The target was a nucleotidyltransferase domain-containing protein from Gammaproteobacteria.

Target sequence: MSISHSQSTAETSSANLALARQIIFDKFKGYSVQVYLFGSHARGNARPTSDIDVGILPAEPLPIGLLAEVRDALFESTIPVNIDLVNLSQTDESFKQHILQEAIVWFD

Starting minibinder sequence: EIILILRLPSGKIVEFRVDLERPRESIEKVIDRLRPIAKSFPPSIVELAASNLRRQGERFLKKGKRGEKIFAQNLHDVIASILVQVPPNSQ

Modelled complex:
Amino acid sequence: MSISHSQSTAETSSANLALARQIIFDKFKGYSVQVYLFGSHARGNARPTSDIDVGILPAEPLPIGLLAEVRDALFESTIPVNIDLVNLSQTDESFKQHILQEAIVWFD
Amino acid sequence: EIILILRLPSGKIVEFRVDLERPRESIEKVIDRLRPIAKSFPPSIVELAASNLRRQGERFLKKGKRGEKIFAQNLHDVIASILVQVPPNSQ
């Protein structure tokens, strides 16, 4: 009954997360960047249409244009939801710390 | 219309606007506002940022609301890179 509905939703969201993670990983090869999932997907209350919130913490400033390339790759993918890619090194400290408290590490 | 609001380290709030009916003109106005702020950076870095913003505008602003959201995120990244970085010889 209700279990099958929940499993389908979780499986759909998991596939989107896995593909987003892979695309982001491939684009950041050669750069020292910590990558986190945050927001509703990290809290476990995402809907199938929820945006995927991804935070990054680069060890050094990234080349101008690299994030645009990553967003272009995500836009051209089969992922049907928006991916919100946030550079946490450019946010205020309180927001960054709040995000990091809930975040799930995707890779470092 | 795309509106970007940033808080500078000084606490000052700055606002940048891109009019979707006149996006090329609006992007040039953004670039013109960034140049005096970025005087302490090498001019080549500032012009790379300008070139990036122009290219991203051409790429994404014709692709509906998803494209507009991506452009707004890219705009934020470029401007924040300039406004948050500490220039090497700034006084």
């Amino acid at each position: 009954m209700s279990i099958s509905h929940s499993q389908s939703t979780a499986e759909t969201s998991s596939a989107n997360l896995a593909l987003a993670r892979q695309i982001i990983f491939d684009k950041f090869k050669g750069y020292s960047v910590q990558v986190y999932l945050f927001g509703s997907h990290a809290r476990g209350n995402a809907r199938p249409t929820s945006d995927i919130d991804v935070g990054i913490l680069p060890a050094e400033p990234l080349p101008i244009g690299l994030l645009a390339e990553v967003r272009d790759a995500l836009f051209e993918s089969t992922i049907p939801v928006n991916i919100d890619l946030v550079n946490l090194s450019q946010t205020d400290e309180s927001f960054k710390q709040h995000i990091l408290q809930e975040a799930i590490v995707w890779f470092d | 219309e795309i509106i970007l609001i940033l808080r500078l380290p000084s606490g000052k709030i700055v606002e940048f606007r891109v009019d979707l009916e006149r996006p090329r003109e609006s992007i040039e106005k953004v670039i013109d506002r960034l140049r005096p702020i970025a005087k302490s950076f090498p001019p080549s870095i500032v012009e790379l940022a300008a070139s990036n913003l122009r290219r991203q505008g051409e790429r994404f602003l014709k692709k509906g609301k998803r494209g507009e959201k991506i452009f707004a995120q890219n705009l934020h990244d470029v401007i924040a890179s300039i406004l948050v970085q500490v220039p090497p010889n700034s006084q």

All structures and binding effects described here were computed, and none was measured.

The first variant of the binder carried p.Ala49Ser, at a helix 2 alanine that lay against target Ile64. Predicted binding was essentially unchanged, so the starting design remained the parent sequence. Serine kept the contact, suggesting room for a small hydroxyl group.

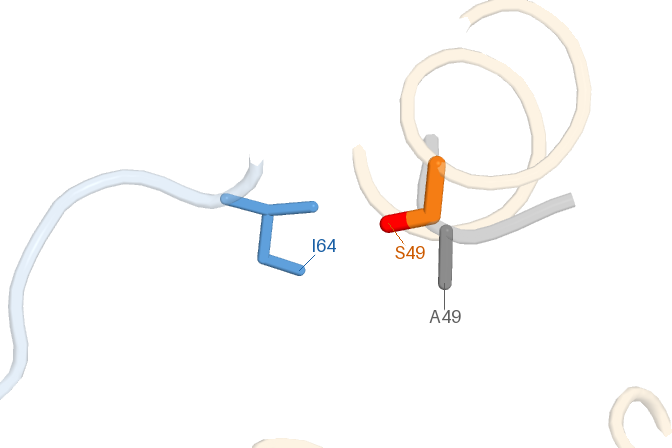
Close-up of p.Ala49Ser with target Ile64, showing the old side chain in gray, the new one in orange and the target in blue. The close-ups each come from a single predicted structure, whose polar contacts are dashed; some don't hold up in repeat predictions, and the text doesn't count them.

In helix 3, p.Arg66Val + p.Gln73Ala + p.Ala80Leu replaced an arginine resting on target Phe75, a glutamine hydrogen-bonded to target Arg71 and Asp84, and an alanine grazing target Gln90. The combination was computed to be unfavorable and was set aside. No reliable binding pose emerged. Losing the glutamine's hydrogen bonds may have contributed, but that substitution was not tested alone.

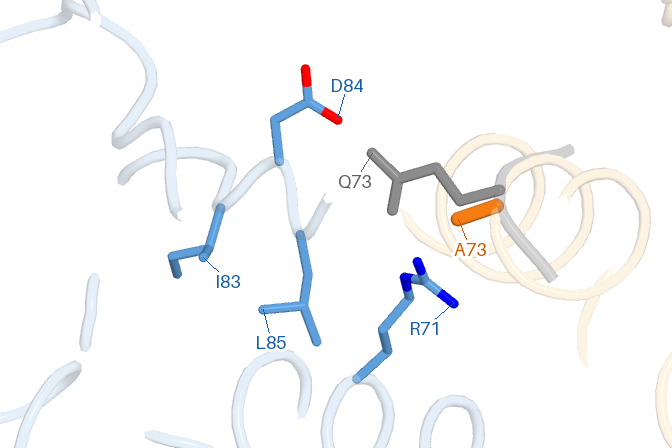
The p.Gln73Ala substitution, overlaid on the parent pose, with target Arg71, Ile83, Asp84 and Leu85.

The substitution p.Ala80Asn changed only the alanine at the edge of target Gln90. It was predicted to be neutral and was not kept. Asparagine made the same marginal contact, and its amide apparently found no partner.

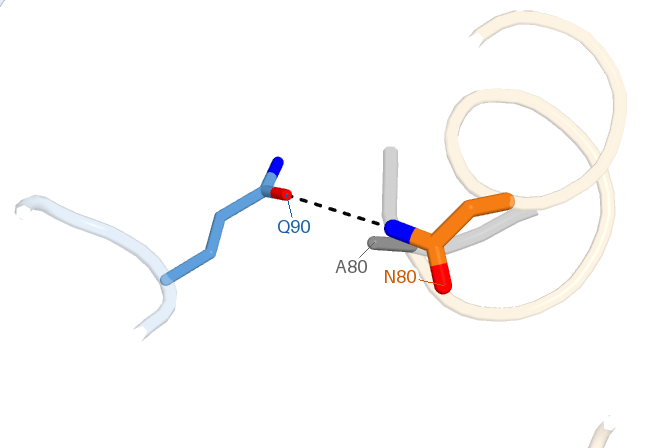
Close-up of p.Ala80Asn with target Gln90.

The adjacent binder serine, also in faint contact with target Gln90, was altered by p.Ser81Asn. Computed binding stayed about level, and the parent sequence stood. Asparagine brushed target Pro61, Leu62, Ile64 and Gln90, probably too lightly to matter.

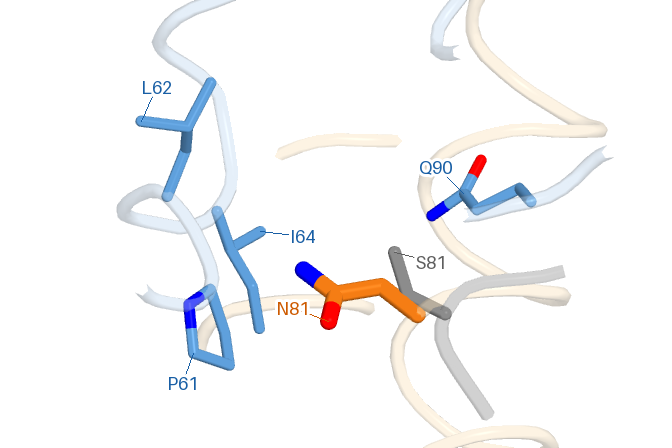
The p.Ser81Asn site with target Pro61, Leu62, Ile64 and Gln90.

With p.Ala80Gln, the alanine bordering target Gln90 gave way to a longer amide side chain. This variant was predicted to bind about as well as the parent sequence and was not adopted. Glutamine did settle against target Gln90, but contact between two flexible polar side chains may offer little net gain.

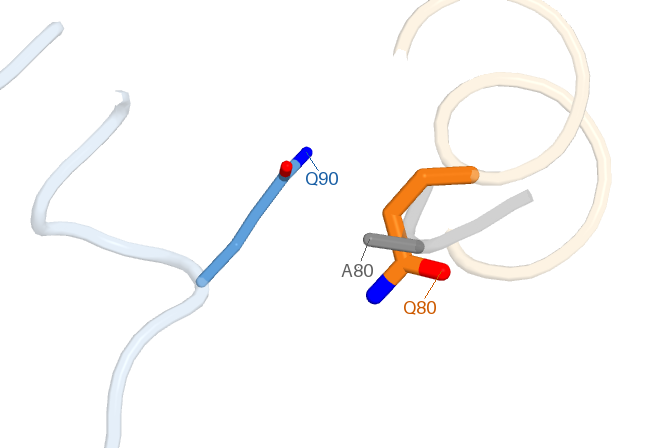
Close-up of p.Ala80Gln with target Gln90.

The pair p.Ile27Leu + p.Ser90Leu changed a helix 1 residue and a loop residue, neither in sustained contact with the target. Predicted binding hardly moved, and neither substitution was retained. Both leucines also lacked stable target contacts, consistent with that result.

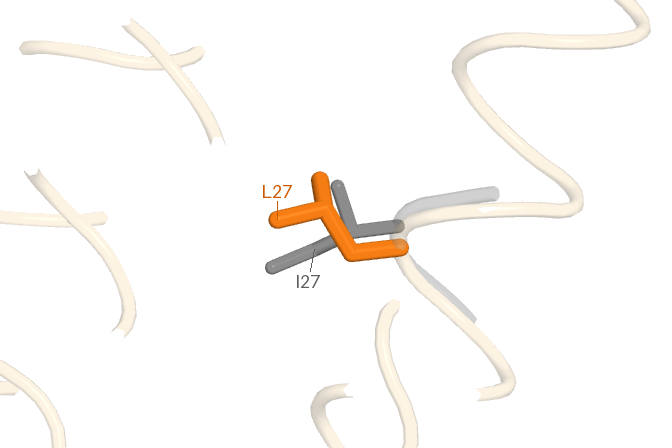
Close-up of p.Ile27Leu, with no target residue near enough to draw.

In p.Arg59Lys + p.Gly67Tyr, the original helix 2 arginine formed salt bridges with target Asp72 and Glu76, while the helix 3 glycine scarcely reached target Phe75. The pair was predicted to boost binding greatly, and this variant became the parent sequence. Binder Tyr67 hydrogen-bonded to target Asp72 and lay against both Asp72 and Phe75. Binder Lys59 bridged only to Asp72, and binder Phe60 lost its contact with Phe75. The tyrosine plausibly filled space that glycine had left empty, although its effect was not separated from the lysine's.

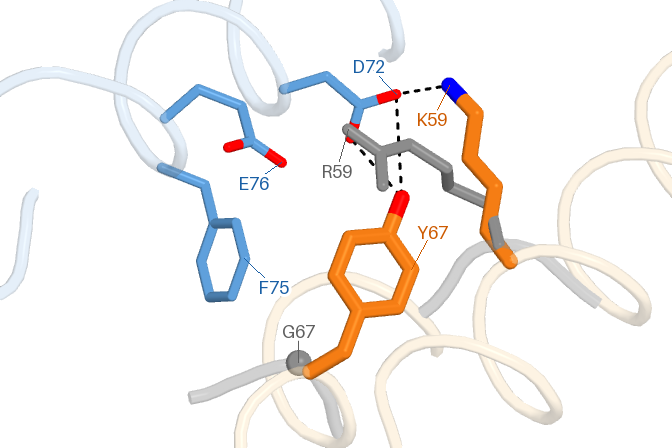
Close-up of p.Arg59Lys + p.Gly67Tyr with target Asp72, Phe75 and Glu76.

The substitution p.Asp77Val removed a helix 3 aspartate that contacted target Leu67 and formed a salt bridge with target Arg71. It was computed to be strongly unfavorable and was discarded. Valine preserved the Leu67 contact but not the salt bridge. Binder Asn74 also lost its hydrogen bond to Arg71, and binder Lys63 its contact with target Phe75. The carboxylate thus appeared to secure a polar network that a hydrophobic side chain could not support.

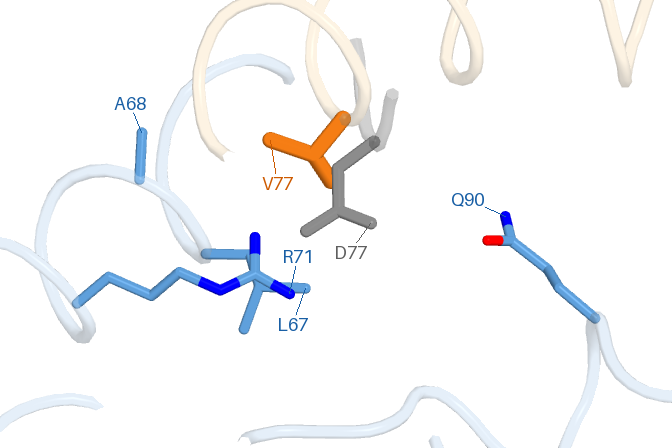
The p.Asp77Val site with target Leu67, Ala68, Arg71 and Gln90.

Two helix 3 amides became acids in p.Gln73Glu + p.Asn74Glu. The glutamine had lain along target Arg71 and hydrogen-bonded to target Asp84, while the asparagine had touched target Ala68 and hydrogen-bonded to Arg71. The variant was predicted to bind far worse and was dropped. It could not be placed reliably on the target. Although acids might attract Arg71, repulsion from target Asp72 and Asp84 may have outweighed that benefit.

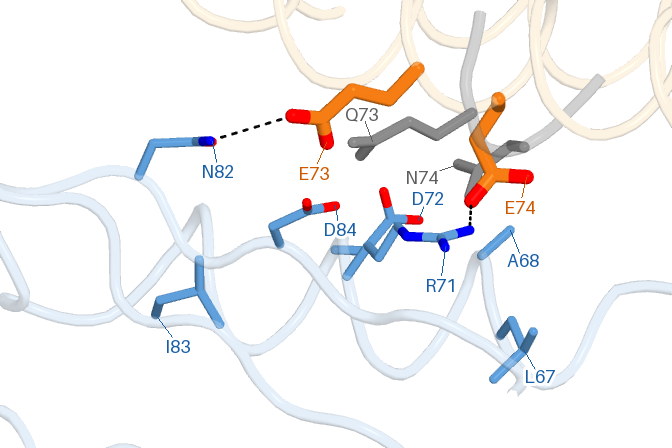
Close-up of p.Gln73Glu + p.Asn74Glu with target residues including Ala68, Arg71, Asp72 and Asp84.

In helix 2, p.Leu48Lys + p.Lys59Leu replaced a leucine resting on target Ile64 and the lysine paired with target Asp72. Predicted binding diminished sharply, leaving the parent sequence in place. Binder Lys48 made no lasting target contact, Leu59 only grazed target Asp72, and binder Tyr67 no longer lay against that aspartate. Both substitutions seemed mismatched, putting a charge opposite a hydrophobic residue and a hydrocarbon opposite an acid.

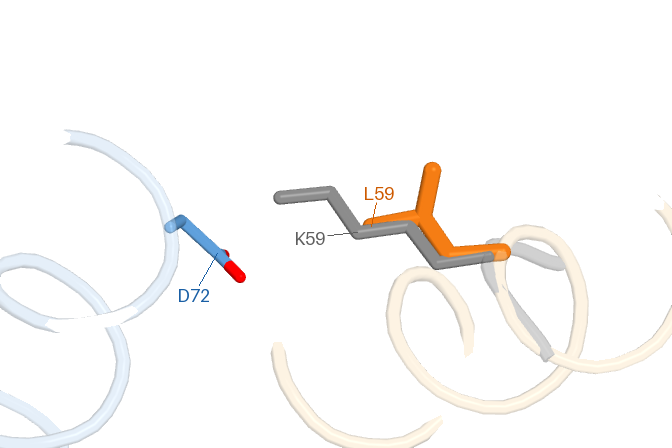
The p.Lys59Leu site with target Asp72, with the parent binder overlaid on the variant's pose.

The single substitution p.Arg66Trp exchanged the arginine lying on target Phe75 for a large aromatic residue. It was computed to be highly unfavorable and was not kept. Tryptophan made only glancing contact with Phe75, suggesting that its rigid ring could not follow the path of the flexible arginine.

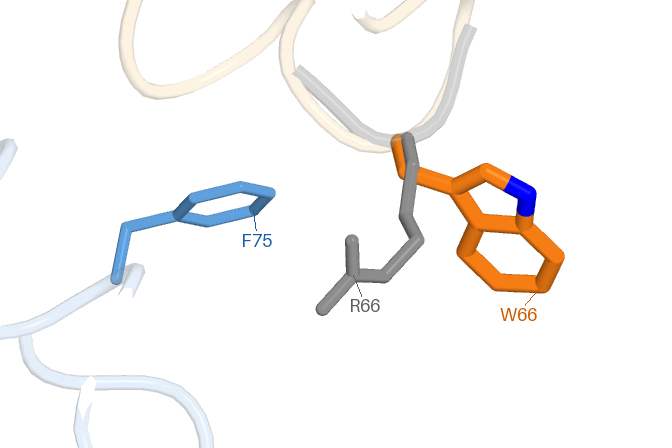
Close-up of p.Arg66Trp with target Phe75.

The variant p.Arg66Val + p.Tyr67Arg replaced two neighbors that contacted target Phe75, of which the tyrosine also hydrogen-bonded to target Asp72. It was predicted to bind much worse and was rejected. No dependable pose was obtained. Arginine could in principle pair with Asp72, but that possibility apparently did not offset removing both side chains from Phe75.

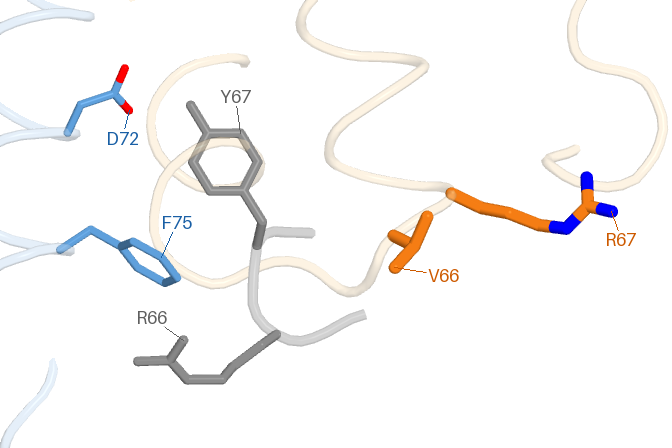
The p.Arg66Val + p.Tyr67Arg variant, overlaid on the parent pose, with target Asp72 and Phe75.

In helix 2, p.Lys63Tyr replaced a lysine that touched target Phe75 and formed a salt bridge with target Glu76. The substitution was computed to be favorable and entered the parent sequence. Tyrosine lay against both residues and hydrogen-bonded to Glu76, while binder Lys59 gained a salt bridge to that glutamate. The ring probably added buried surface without leaving the acid unpaired.

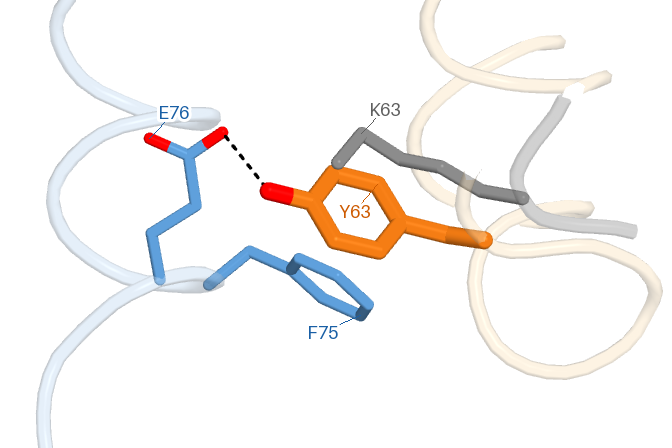
Close-up of p.Lys63Tyr with target Phe75 and Glu76.

The combination p.Arg66Met + p.Tyr67Arg + p.Asn74Trp altered two helix 3 partners of target Phe75, along with an asparagine that now contacted target Ala68 and hydrogen-bonded to both Arg71 and Asp72. A large loss of binding was predicted, and the parent sequence was retained. The binding pose was uncertain. Tryptophan may have been too bulky for the asparagine's site, though the other substitutions could also have accounted for the loss.

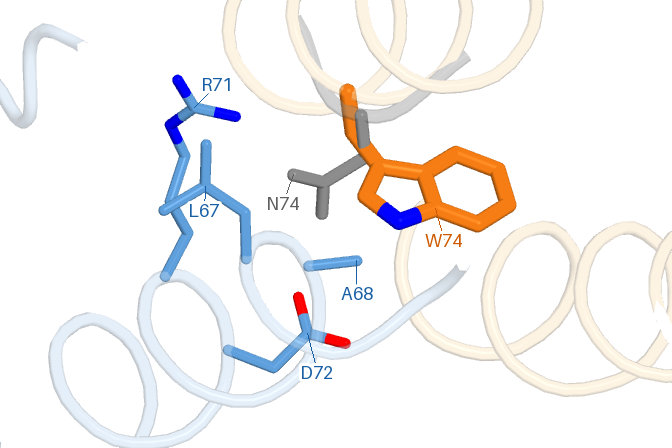
The p.Asn74Trp substitution, overlaid on the parent pose, with target Leu67, Ala68, Arg71 and Asp72.

In helix 2, p.Ile45Lys + p.Lys59Arg + p.Tyr63Met changed an isoleucine skimming target Ile64, the lysine bridging target Asp72 and Glu76, and the tyrosine on target Phe75 and Glu76. Together they were predicted to diminish binding greatly and were not carried forward. Binder Lys45 lay against Ile64, and binder Arg59 kept both salt bridges. Binder Met63 retained only the Phe75 contact, and binder Ile70 lost its contact with target Arg71. Losing the tyrosine's hold on Glu76 was a plausible but unisolated cause.

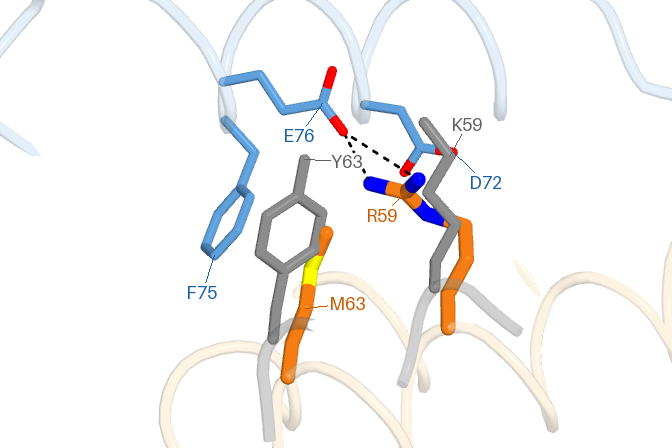
Close-up of p.Lys59Arg + p.Tyr63Met with target Asp72, Phe75 and Glu76.

The pair p.Ala49Gly + p.Asn74Asp changed the alanine on target Ile64 and the asparagine linking target Arg71 and Asp72. It was computed to be very unfavorable and was set aside. Glycine hardly reached Ile64, and binder Asp74 formed a salt bridge with Arg71 but sat near the like charge of Asp72. Binder Gln56 lost its hydrogen bond to Asp72, and both interface tyrosines lost some packing, although binder Lys69 gained salt bridges to target Asp51 and Asp84. Charge repulsion and glycine's tendency to loosen helices may both have contributed.

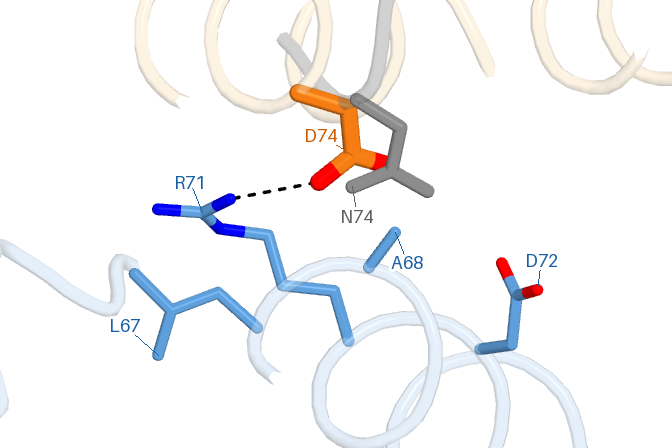
The p.Asn74Asp site with target Leu67, Ala68, Arg71 and Asp72.

In p.Ile45Met + p.Asn74Arg + p.Ser81Val, the same bridging asparagine was replaced together with two residues on the fringe of target Ile64. This variant was predicted to bind far worse and was not adopted. Its placement on the target was unresolved. A long cation at binder position 74 might have crowded the site and repelled target Arg71.

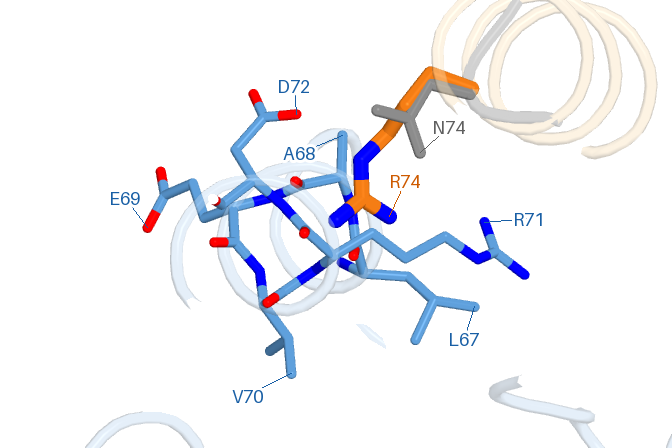
The p.Asn74Arg substitution, overlaid on the parent pose, with target residues including Ala68, Arg71 and Asp72.

The variant p.Phe41Val + p.Ile82Leu + p.Val84Ala changed one loop residue and two in helix 3, of which only the isoleucine steadily contacted the target, at Ile64. It was predicted to bind better and became the parent sequence. Binder Val41 and Ala84 made no stable target contacts, and Leu82 merely brushed target Ile64, while binder Ser81 now rested against it. These contacts did not clearly explain the gain.

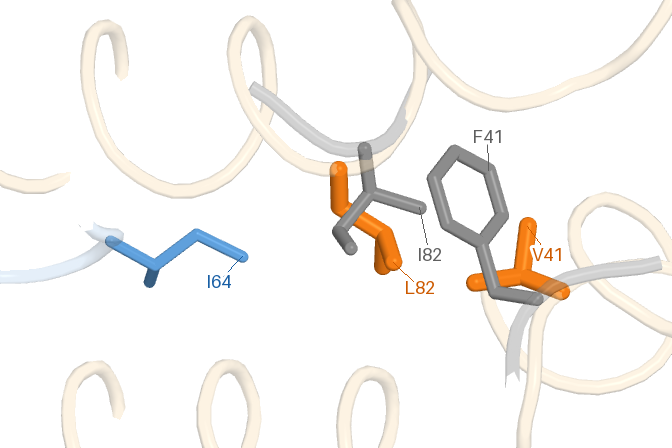
Close-up of p.Phe41Val + p.Ile82Leu with target Ile64.

The best design overall carried p.Phe41Val + p.Arg59Lys + p.Lys63Tyr + p.Gly67Tyr + p.Ile82Leu + p.Val84Ala. It was predicted to bind far better than the starting design, with a confidently modelled interface.

Final sequence: EIILILRLPSGKIVEFRVDLERPRESIEKVIDRLRPIAKSVPPSIVELAASNLRRQGEKFLKYGKRYEKIFAQNLHDVIASLLAQVPPNSQ

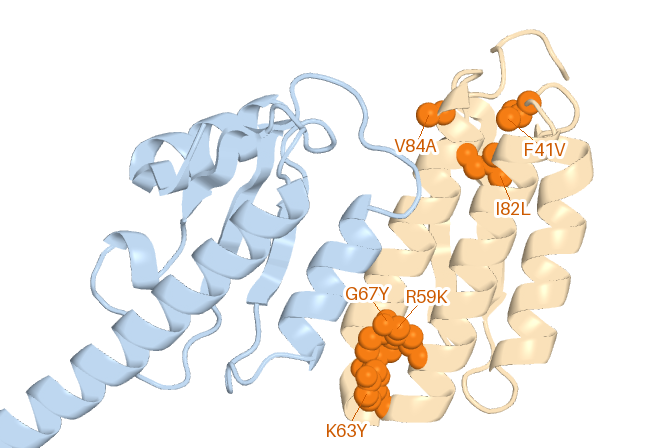
The final complex, with the target in pale blue, the binder in pale orange and side chains that differ from the start as orange spheres.

The predictions favored a binder whose helices 2 and 3 engaged the target helix bearing Arg71, Asp72, Phe75 and Glu76. Tyrosines at binder positions 63 and 67 covered Phe75 while each hydrogen-bonded to an adjacent acid, supported by binder Gln56, a cation at 59 and a flexible arginine at 66. Around target Arg71, the favored arrangement was an aspartate at binder position 77, neutral amides at 73 and 74, and hydrophobic contact from position 70. Nonpolar residues at binder positions 48 and 49 met target Ile64, with serine tolerated at 49, whereas added amides at 80 and 81 made little difference. The predictions disfavored valine at 77 and tryptophan at 66. With less certainty, because the substitutions came in combinations, they also disfavored charged or bulky residues at 74, lysine at 48, glycine at 49, leucine at 59 and the loss of either tyrosine.